The starting design was a nanobody of 118 residues, placed against the medium/long-chain acyl-CoA thioesterase YigI. All structures and outcomes here were computed, so each change in binding is a prediction rather than a measurement.

Target sequence: METRIRQSFAKQSMMQTFGADLTRVTEGEVQITAPVLPGSRQQHGVAHAALTFALGDTAAGYAALTRMPNDHEVMTAEIKINLLAPGAGDYLRATGRVIKPGRRLIVVTAEVHAVTDEEEKLIAILQGTMVPVAL

Starting nanobody: EVQLVESGGGLVQPGGSLRLSCAASDYSVSGNWNGWYRQAPGKGREFVAAITGNDYLHYADSVKGRFTISRDNSKNTVYLQMNSLRAEDTAVYYCAAIVSGENPRMYWGQGTQVTVSS

The predicted pose of the binder on its target:
């Protein structure tokens, strides 16, 4: 389970671009972290919402993939993000969770926090639907 | 307890080189995110270089082509090779890590001073 997720993550060039890492992989729950690098900032110096979304969507998708057969991949059918606060921090942490592990559709959530030193702030929540795709 | 200890800072002339080391304990540098930041007097902490758990490298534009991040898994140590140093590279350099686990978090070293001056 974890090896499969890490191998898939290593192929995502966007995660390489963001400097992201898989920091926790468990059944139904995945965490991804990324520093707020100069290239992923918006015009006022905080994380661009695209970074926040990419981390949340990817963490939620991999959380769903932990509940899928080994001969399937995951695709996002739809996912909504609510941006709650500026992504001000040294790094972002996205936690994706499975809410409902349906056979055809998997309902997921994610939370994204911005972290500075010992301070964490919830900057976004996501909810969506992931679809297993046969290989 | 995760600890990061920097060494290798010092005074160097423009155009010179230094190699910073970050000795890690209580986690493996292999498979985890490691990075270098720096802070000049009167400025905020800025990103310098990173190596991801999958060995992907990132550099700030101001150091590309001059600095190289690497790690030696057998010594559990992260390095920053700094070449063609300039006065604007003068700062305290900090090693940082994001360690995988149940509650991943960023850890910081104490910093090592690099001064580039004639």
């Amino acid at each position: 389970m974890e090896t499969r997720i890490r191998q898939s993550f290593a192929k995502q060039s966007m995660m390489q671009t963001f400097g992201a890492d898989l920091t926790r992989v468990t059944e139904g729950e995945v965490q991804i972290t990324a520093p707020v690098l100069p290239g992923s900032r918006q015009q006022h110096g905080v994380a661009h919402a695209a970074l926040t979304f990419a981390l949340g969507d990817t963490a939620a998708g991999y959380a769903a993939l932990t509940r899928m057969p080994n001969d399937h991949e995951v695709m996002t059918a739809e996912i909504k993000i609510n941006l709650l606060a500026p992504g001000a921090g040294d790094y972002l942490r996205a936690t994706g969770r499975v809410i409902k592990p349906g056979r055809r559709l998997i309902v997921v959530t994610a939370e994204v926090h911005a972290v500075t030193d010992e301070e964490e702030k919830l900057i976004a929540i996501l909810q969506g639907t992931m679809v297993p795709v046969a290989l | 307890e995760v600890q990061l200890v920097e060494s290798g800072g010092g005074l160097v002339q423009p155009g010179g080189s230094l190699r910073l080391s970050c000795a890690a304990s209580d986690y493996s540098v292999s498979g985890n995110w490691n990075g270098w930041y720096r802070q000049a007097p009167g400025k905020g902490r800025e990103f310098v270089a990173a190596i991801t758990g999958n060995d992907y490298l990132h550099y700030a534009d101001s150091v590309k082509g001059r600095f190289t991040i690497s790690r030696d898994n057998s010594k559990n140590t992260v390095y920053l090779q700094m070449n063609s140093l300039r006065a604007e590279d003068t700062a305290v350099y900090y090693c940082a890590a994001i360690v995988s686990g149940e509650n991943p978090r960023m850890y910081w070293g104490q910093g090592t001073q690099v001064t580039v001056s004639s």

Both chains are numbered sequentially, without an antibody numbering scheme. The nanobody's CDR2 lay against the target's Q16, G19 and D21, while CDR3 crossed the strands bearing T23, R24, Q31, T33 and Y91. W33 of CDR1 rested on the target's D21 and P35. From the framework, F47 covered the target's L37 and P38, and R45 formed salt bridges with its D90 and D117.

The first design changed T to N at position 52, N to Q at 54 and Y to V at 56, all in CDR2. T52 had rested on the target's G19, N54 had grazed F9, A10 and D21, and Y56 had leaned on Q16. The result was a large predicted gain, and all three changes were kept. N52 hydrogen-bonded to the backbone of the target's A20 and lay against D21, Q54 only brushed D21, and V56 still met Q16. The new hydrogen bond may have helped, but no change was tested alone.

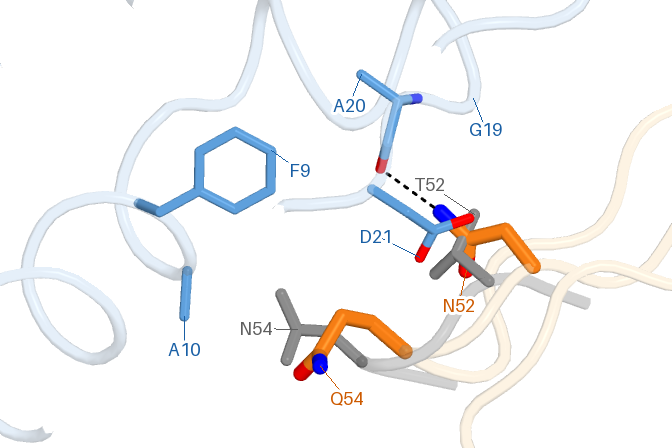
T to N at 52 and N to Q at 54 near the target's G19, A20 and D21, with old side chains gray, new ones orange and target residues blue. Only one of the repeated predictions is pictured each time, with dashes for its possible hydrogen bonds; a bond that most other predictions lack is treated as absent in the text.

The next design changed I to L at position 98, P to A at 104 and M to Q at 106, all in CDR3. All three old residues contacted the target's Y91, P104 through its backbone, and M106 also touched D90. Predicted affinity stayed about level, and the changes were not kept. L98 reached the target's T33 as well as Y91, and A104 added contacts with T23 and Q31, but Q106 lost D90 and R45 lost D117. Gains and losses may have cancelled.

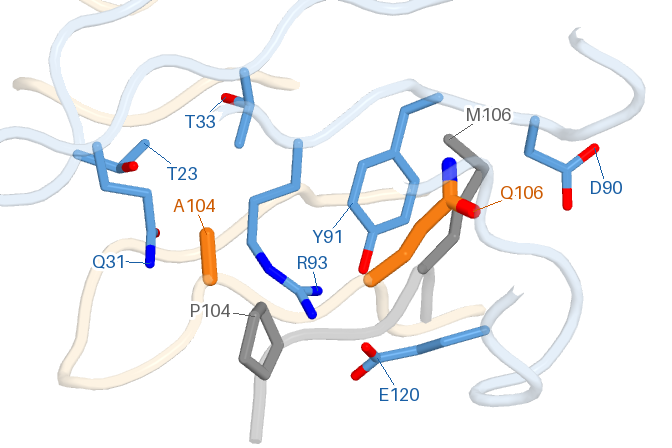
P to A at 104 and M to Q at 106 near the target's T23, Q31, D90 and Y91.

Position 53 in CDR2, whose backbone hydrogen-bonded to the target's D21, was then changed from G to H. A large predicted loss followed, with no reliable placement on the target. Glycine allows a close backbone approach, which a ring would probably obstruct.

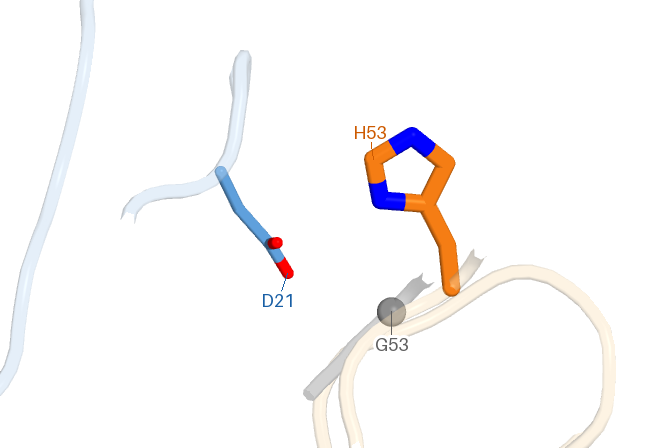
G to H at 53 beside the target's D21.

Another design changed I to W at position 98, where isoleucine lay against the target's Y91. It was a far poorer predicted binder, and its orientation was uncertain. The indole may have been too bulky for the space.

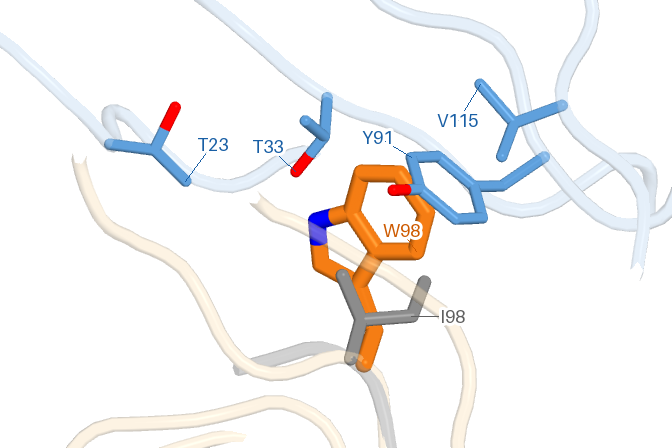
I to W at 98 near the target's T23, T33 and Y91.

The same contact with Y91 was altered by I to V at position 98. Predicted affinity decreased sharply, and no dependable complex emerged. Valine is just one carbon smaller, which suggests that reach mattered as well as hydrophobicity.

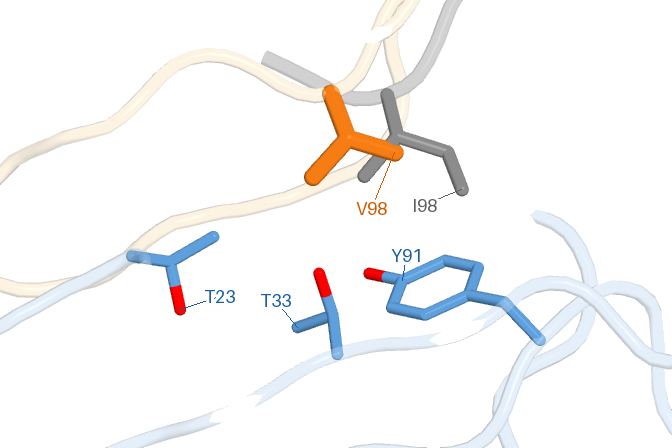
I to V at 98 near the target's T33 and Y91.

Next came N to D at position 52, G to F at 101 and P to F at 104. N52 bonded to the target's A20, G101 skimmed R24, and P104 bonded to Y91. This design was expected to be a much weaker binder and could not be placed convincingly. Aspartate would bring negative charge beside the target's D21, though either new ring could also have been responsible.

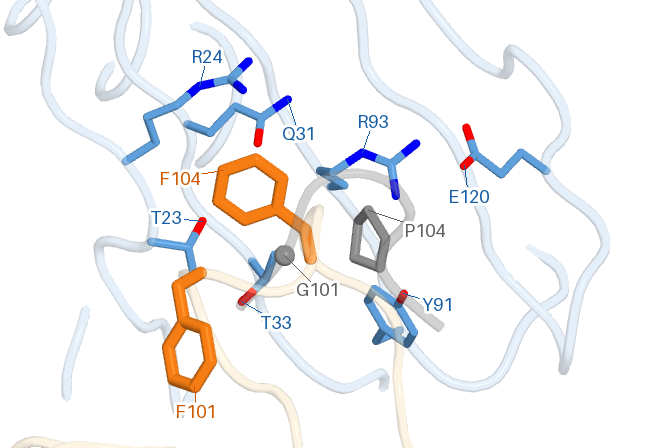
G to F at 101 and P to F at 104 near the target's R24, Q31 and Y91.

V to P at position 56, I to L at 98 and S to G at 100 replaced residues touching the target's Q16, Y91 and T23, respectively. The combination was predicted to diminish binding greatly and left the arrangement unresolved. Since leucine had been tolerated in another combination, suspicion fell more on proline constraining CDR2 or glycine loosening CDR3.

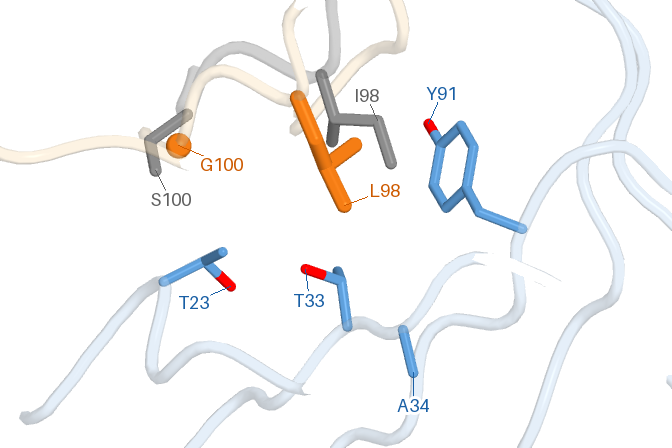
I to L at 98 and S to G at 100 near the target's T23, T33 and Y91.

A further design changed N to L at position 52, P to M at 104 and R to Q at 105. N52 and P104 bonded to the target's A20 and Y91, while R105 lightly touched Y91, V115 and D117. The predicted loss was large, and no trustworthy contacts could be read. Leucine cannot form a side-chain hydrogen bond to A20, one possible cause among the three changes.

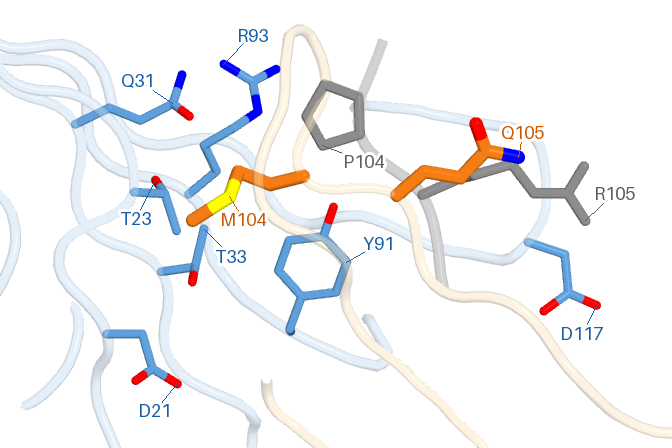
P to M at 104 and R to Q at 105 near the target's Y91, R93 and D117.

V to F at position 56, P to L at 104 and R to K at 105 were then combined. V56 had met the target's Q16, P104 had bonded to Y91, and R105 had been only loosely engaged. Predicted affinity decreased steeply. F56 retained Q16, and K105 gained a backbone bond to Y91 and a salt bridge with the target's E118, but L104 made only glancing contacts. Leucine may have displaced the loop, and the new salt bridge evidently did not rescue the design.

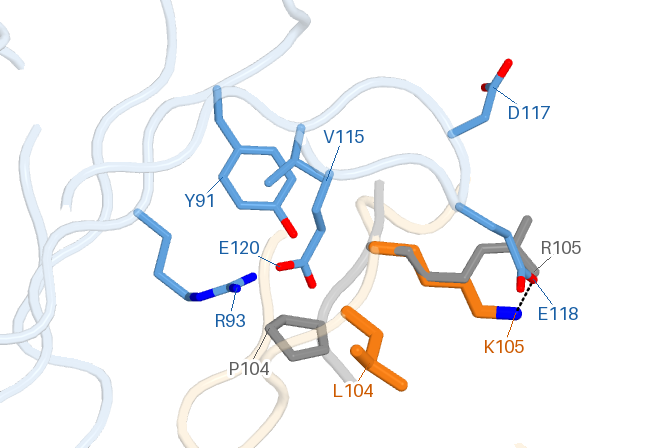
P to L at 104 and R to K at 105 near the target's Y91, R93 and E118.

The following design changed E to Y at position 102, a CDR3 residue that just brushed the target's R24. This was predicted to boost binding, and it became the best design so far. Y102 made no persistent target contact and R45 lost its salt bridge with D117, so the contacts did not explain the gain.

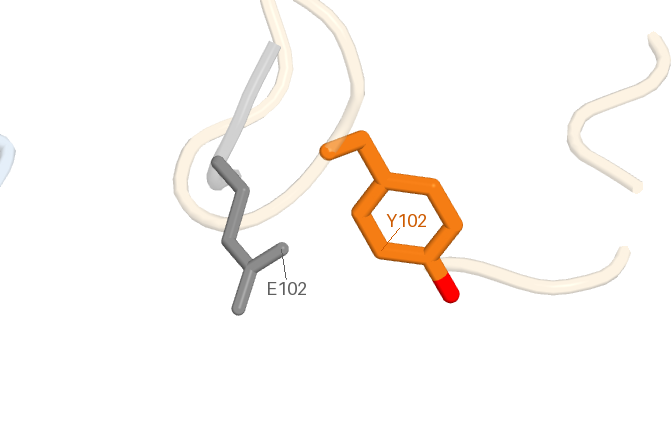
E to Y at 102, with no target residue close enough to be drawn.

With Y102 in place, N to Q at position 52, H to K at 58 and I to V at 98 were tried. N52 bonded to the target's A20, H58 bonded to the backbone of Q16 and T17 and touched L37, and I98 met Y91. The design was a much poorer predicted binder with no settled position. Valine alone had already caused a large predicted loss, so the other changes could not be judged.

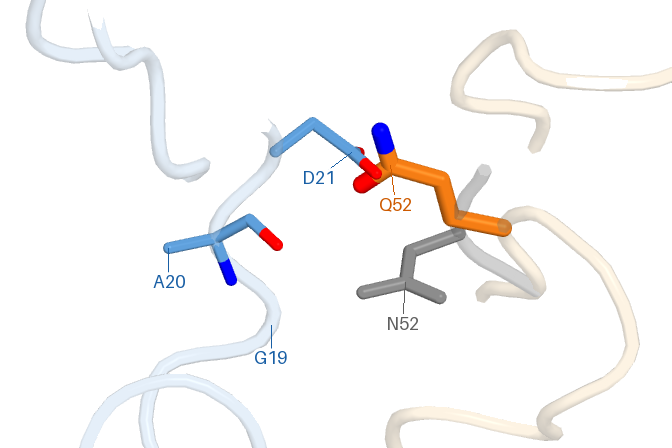
N to Q at 52 near the target's G19, A20 and D21.

I to A at position 98 again altered the side chain lying against the target's Y91. Predicted affinity decreased heavily, and the placement was unreliable. As with valine, the shorter side chain probably left a gap.

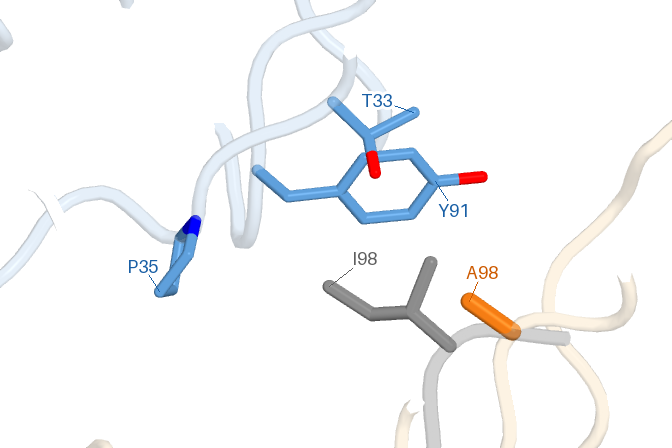
I to A at 98 near the target's T33, P35 and Y91.

Then came G to A at position 53, S to R at 100 and P to F at 104, where the old residues contacted the target's D21, T23 and, in this background, E120. A much weaker binder was expected, and no clear complex formed in the prediction. Every change added bulk, so crowding was plausible but could not be assigned to one position.

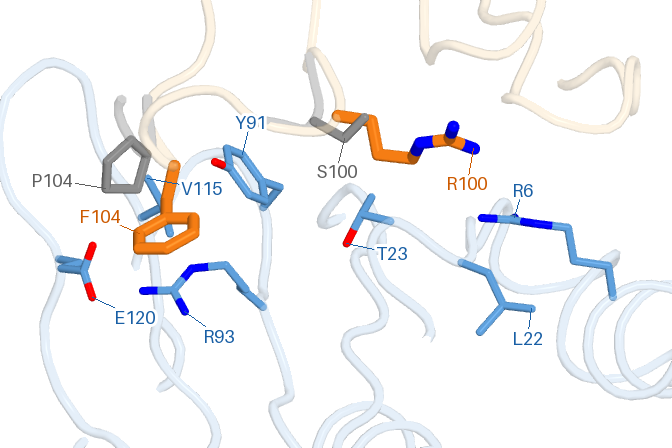
S to R at 100 and P to F at 104 near the target's T23, R93 and E120.

G to D at position 53 changed the residue whose backbone bonded to the target's D21. It brought a large predicted loss and an uncertain orientation. Charge repulsion was possible, but the similar result with histidine suggested a lack of room for a side chain.

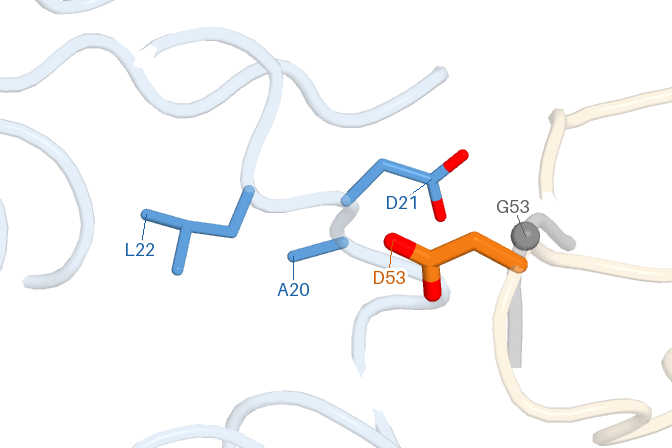
G to D at 53 near the target's A20, D21 and L22.

P to A at position 104 was next made alone, replacing the proline that lay on the target's E120. Predicted affinity increased, and the change was kept. A104 nestled against the target's T23 and made backbone hydrogen bonds with Q31, Y91 and R93. Y102 now engaged R24 and Q31, although R105 lost its bond to Y91. Alanine frees the backbone NH and adds no bulk, which probably let CDR3 settle onto the strands. Its earlier appearance, with no net predicted gain, had involved two other changes and lacked Y102.

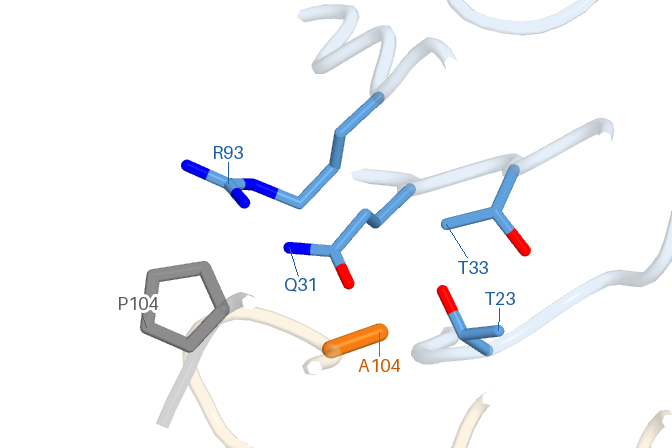
P to A at 104 near the target's T23, Q31, T33 and R93.

In CDR1, W to L at position 33 replaced the ring resting on the target's P35. Predicted binding was essentially unchanged, and tryptophan was retained. L33 still touched P35, and the nanobody's W108 gained a contact with the target's D90. A smaller hydrophobic side chain apparently sufficed.

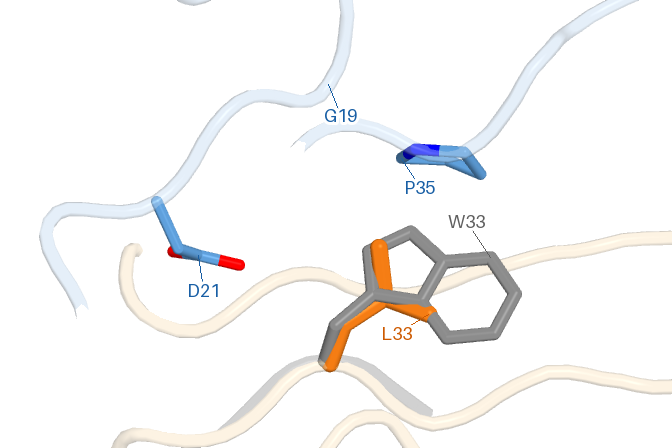
W to L at 33 near the target's G19, D21 and P35.

The best design overall carried N52, Q54, V56, Y102 and A104. It was a far better predicted binder than the starting design, with a confidently modelled interface.

Final nanobody: EVQLVESGGGLVQPGGSLRLSCAASDYSVSGNWNGWYRQAPGKGREFVAAINGQDVLHYADSVKGRFTISRDNSKNTVYLQMNSLRAEDTAVYYCAAIVSGYNARMYWGQGTQVTVSS

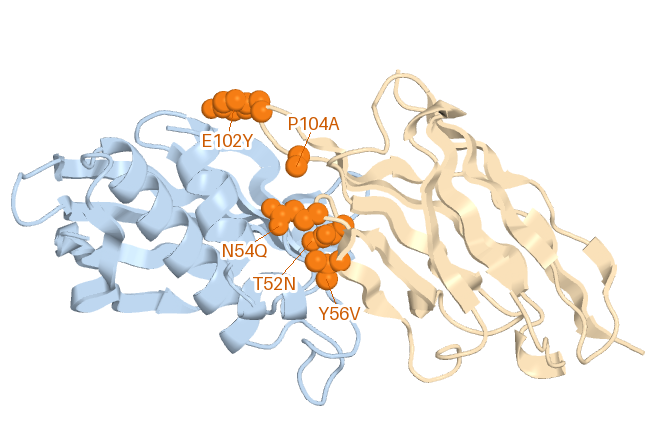
The final complex, with the target pale blue, the nanobody pale orange and side chains that differ from the start as orange spheres.

The predictions favor a CDR2 that fits closely against the target's Q16 to D21, with glycine at 53 and hydrogen-bonding side chains at 52 and 58, although N52 and H58 were never tested in isolation. In CDR3 they favor a mid-sized aliphatic residue at 98, isoleucine or possibly leucine, against the target's T33 and Y91. They also favor tyrosine at 102 beside R24, and a small residue at 104 whose backbone can bond with Q31, Y91 and R93. Position 33 accepted either of two hydrophobic side chains over the target's P35, while the untested F47 and R45 kept their contacts with L37, P38 and D90. The predictions argue against adding a side chain at 53, against shortening or greatly enlarging residue 98 and, less certainly because other changes always came with it, against bulk at 104.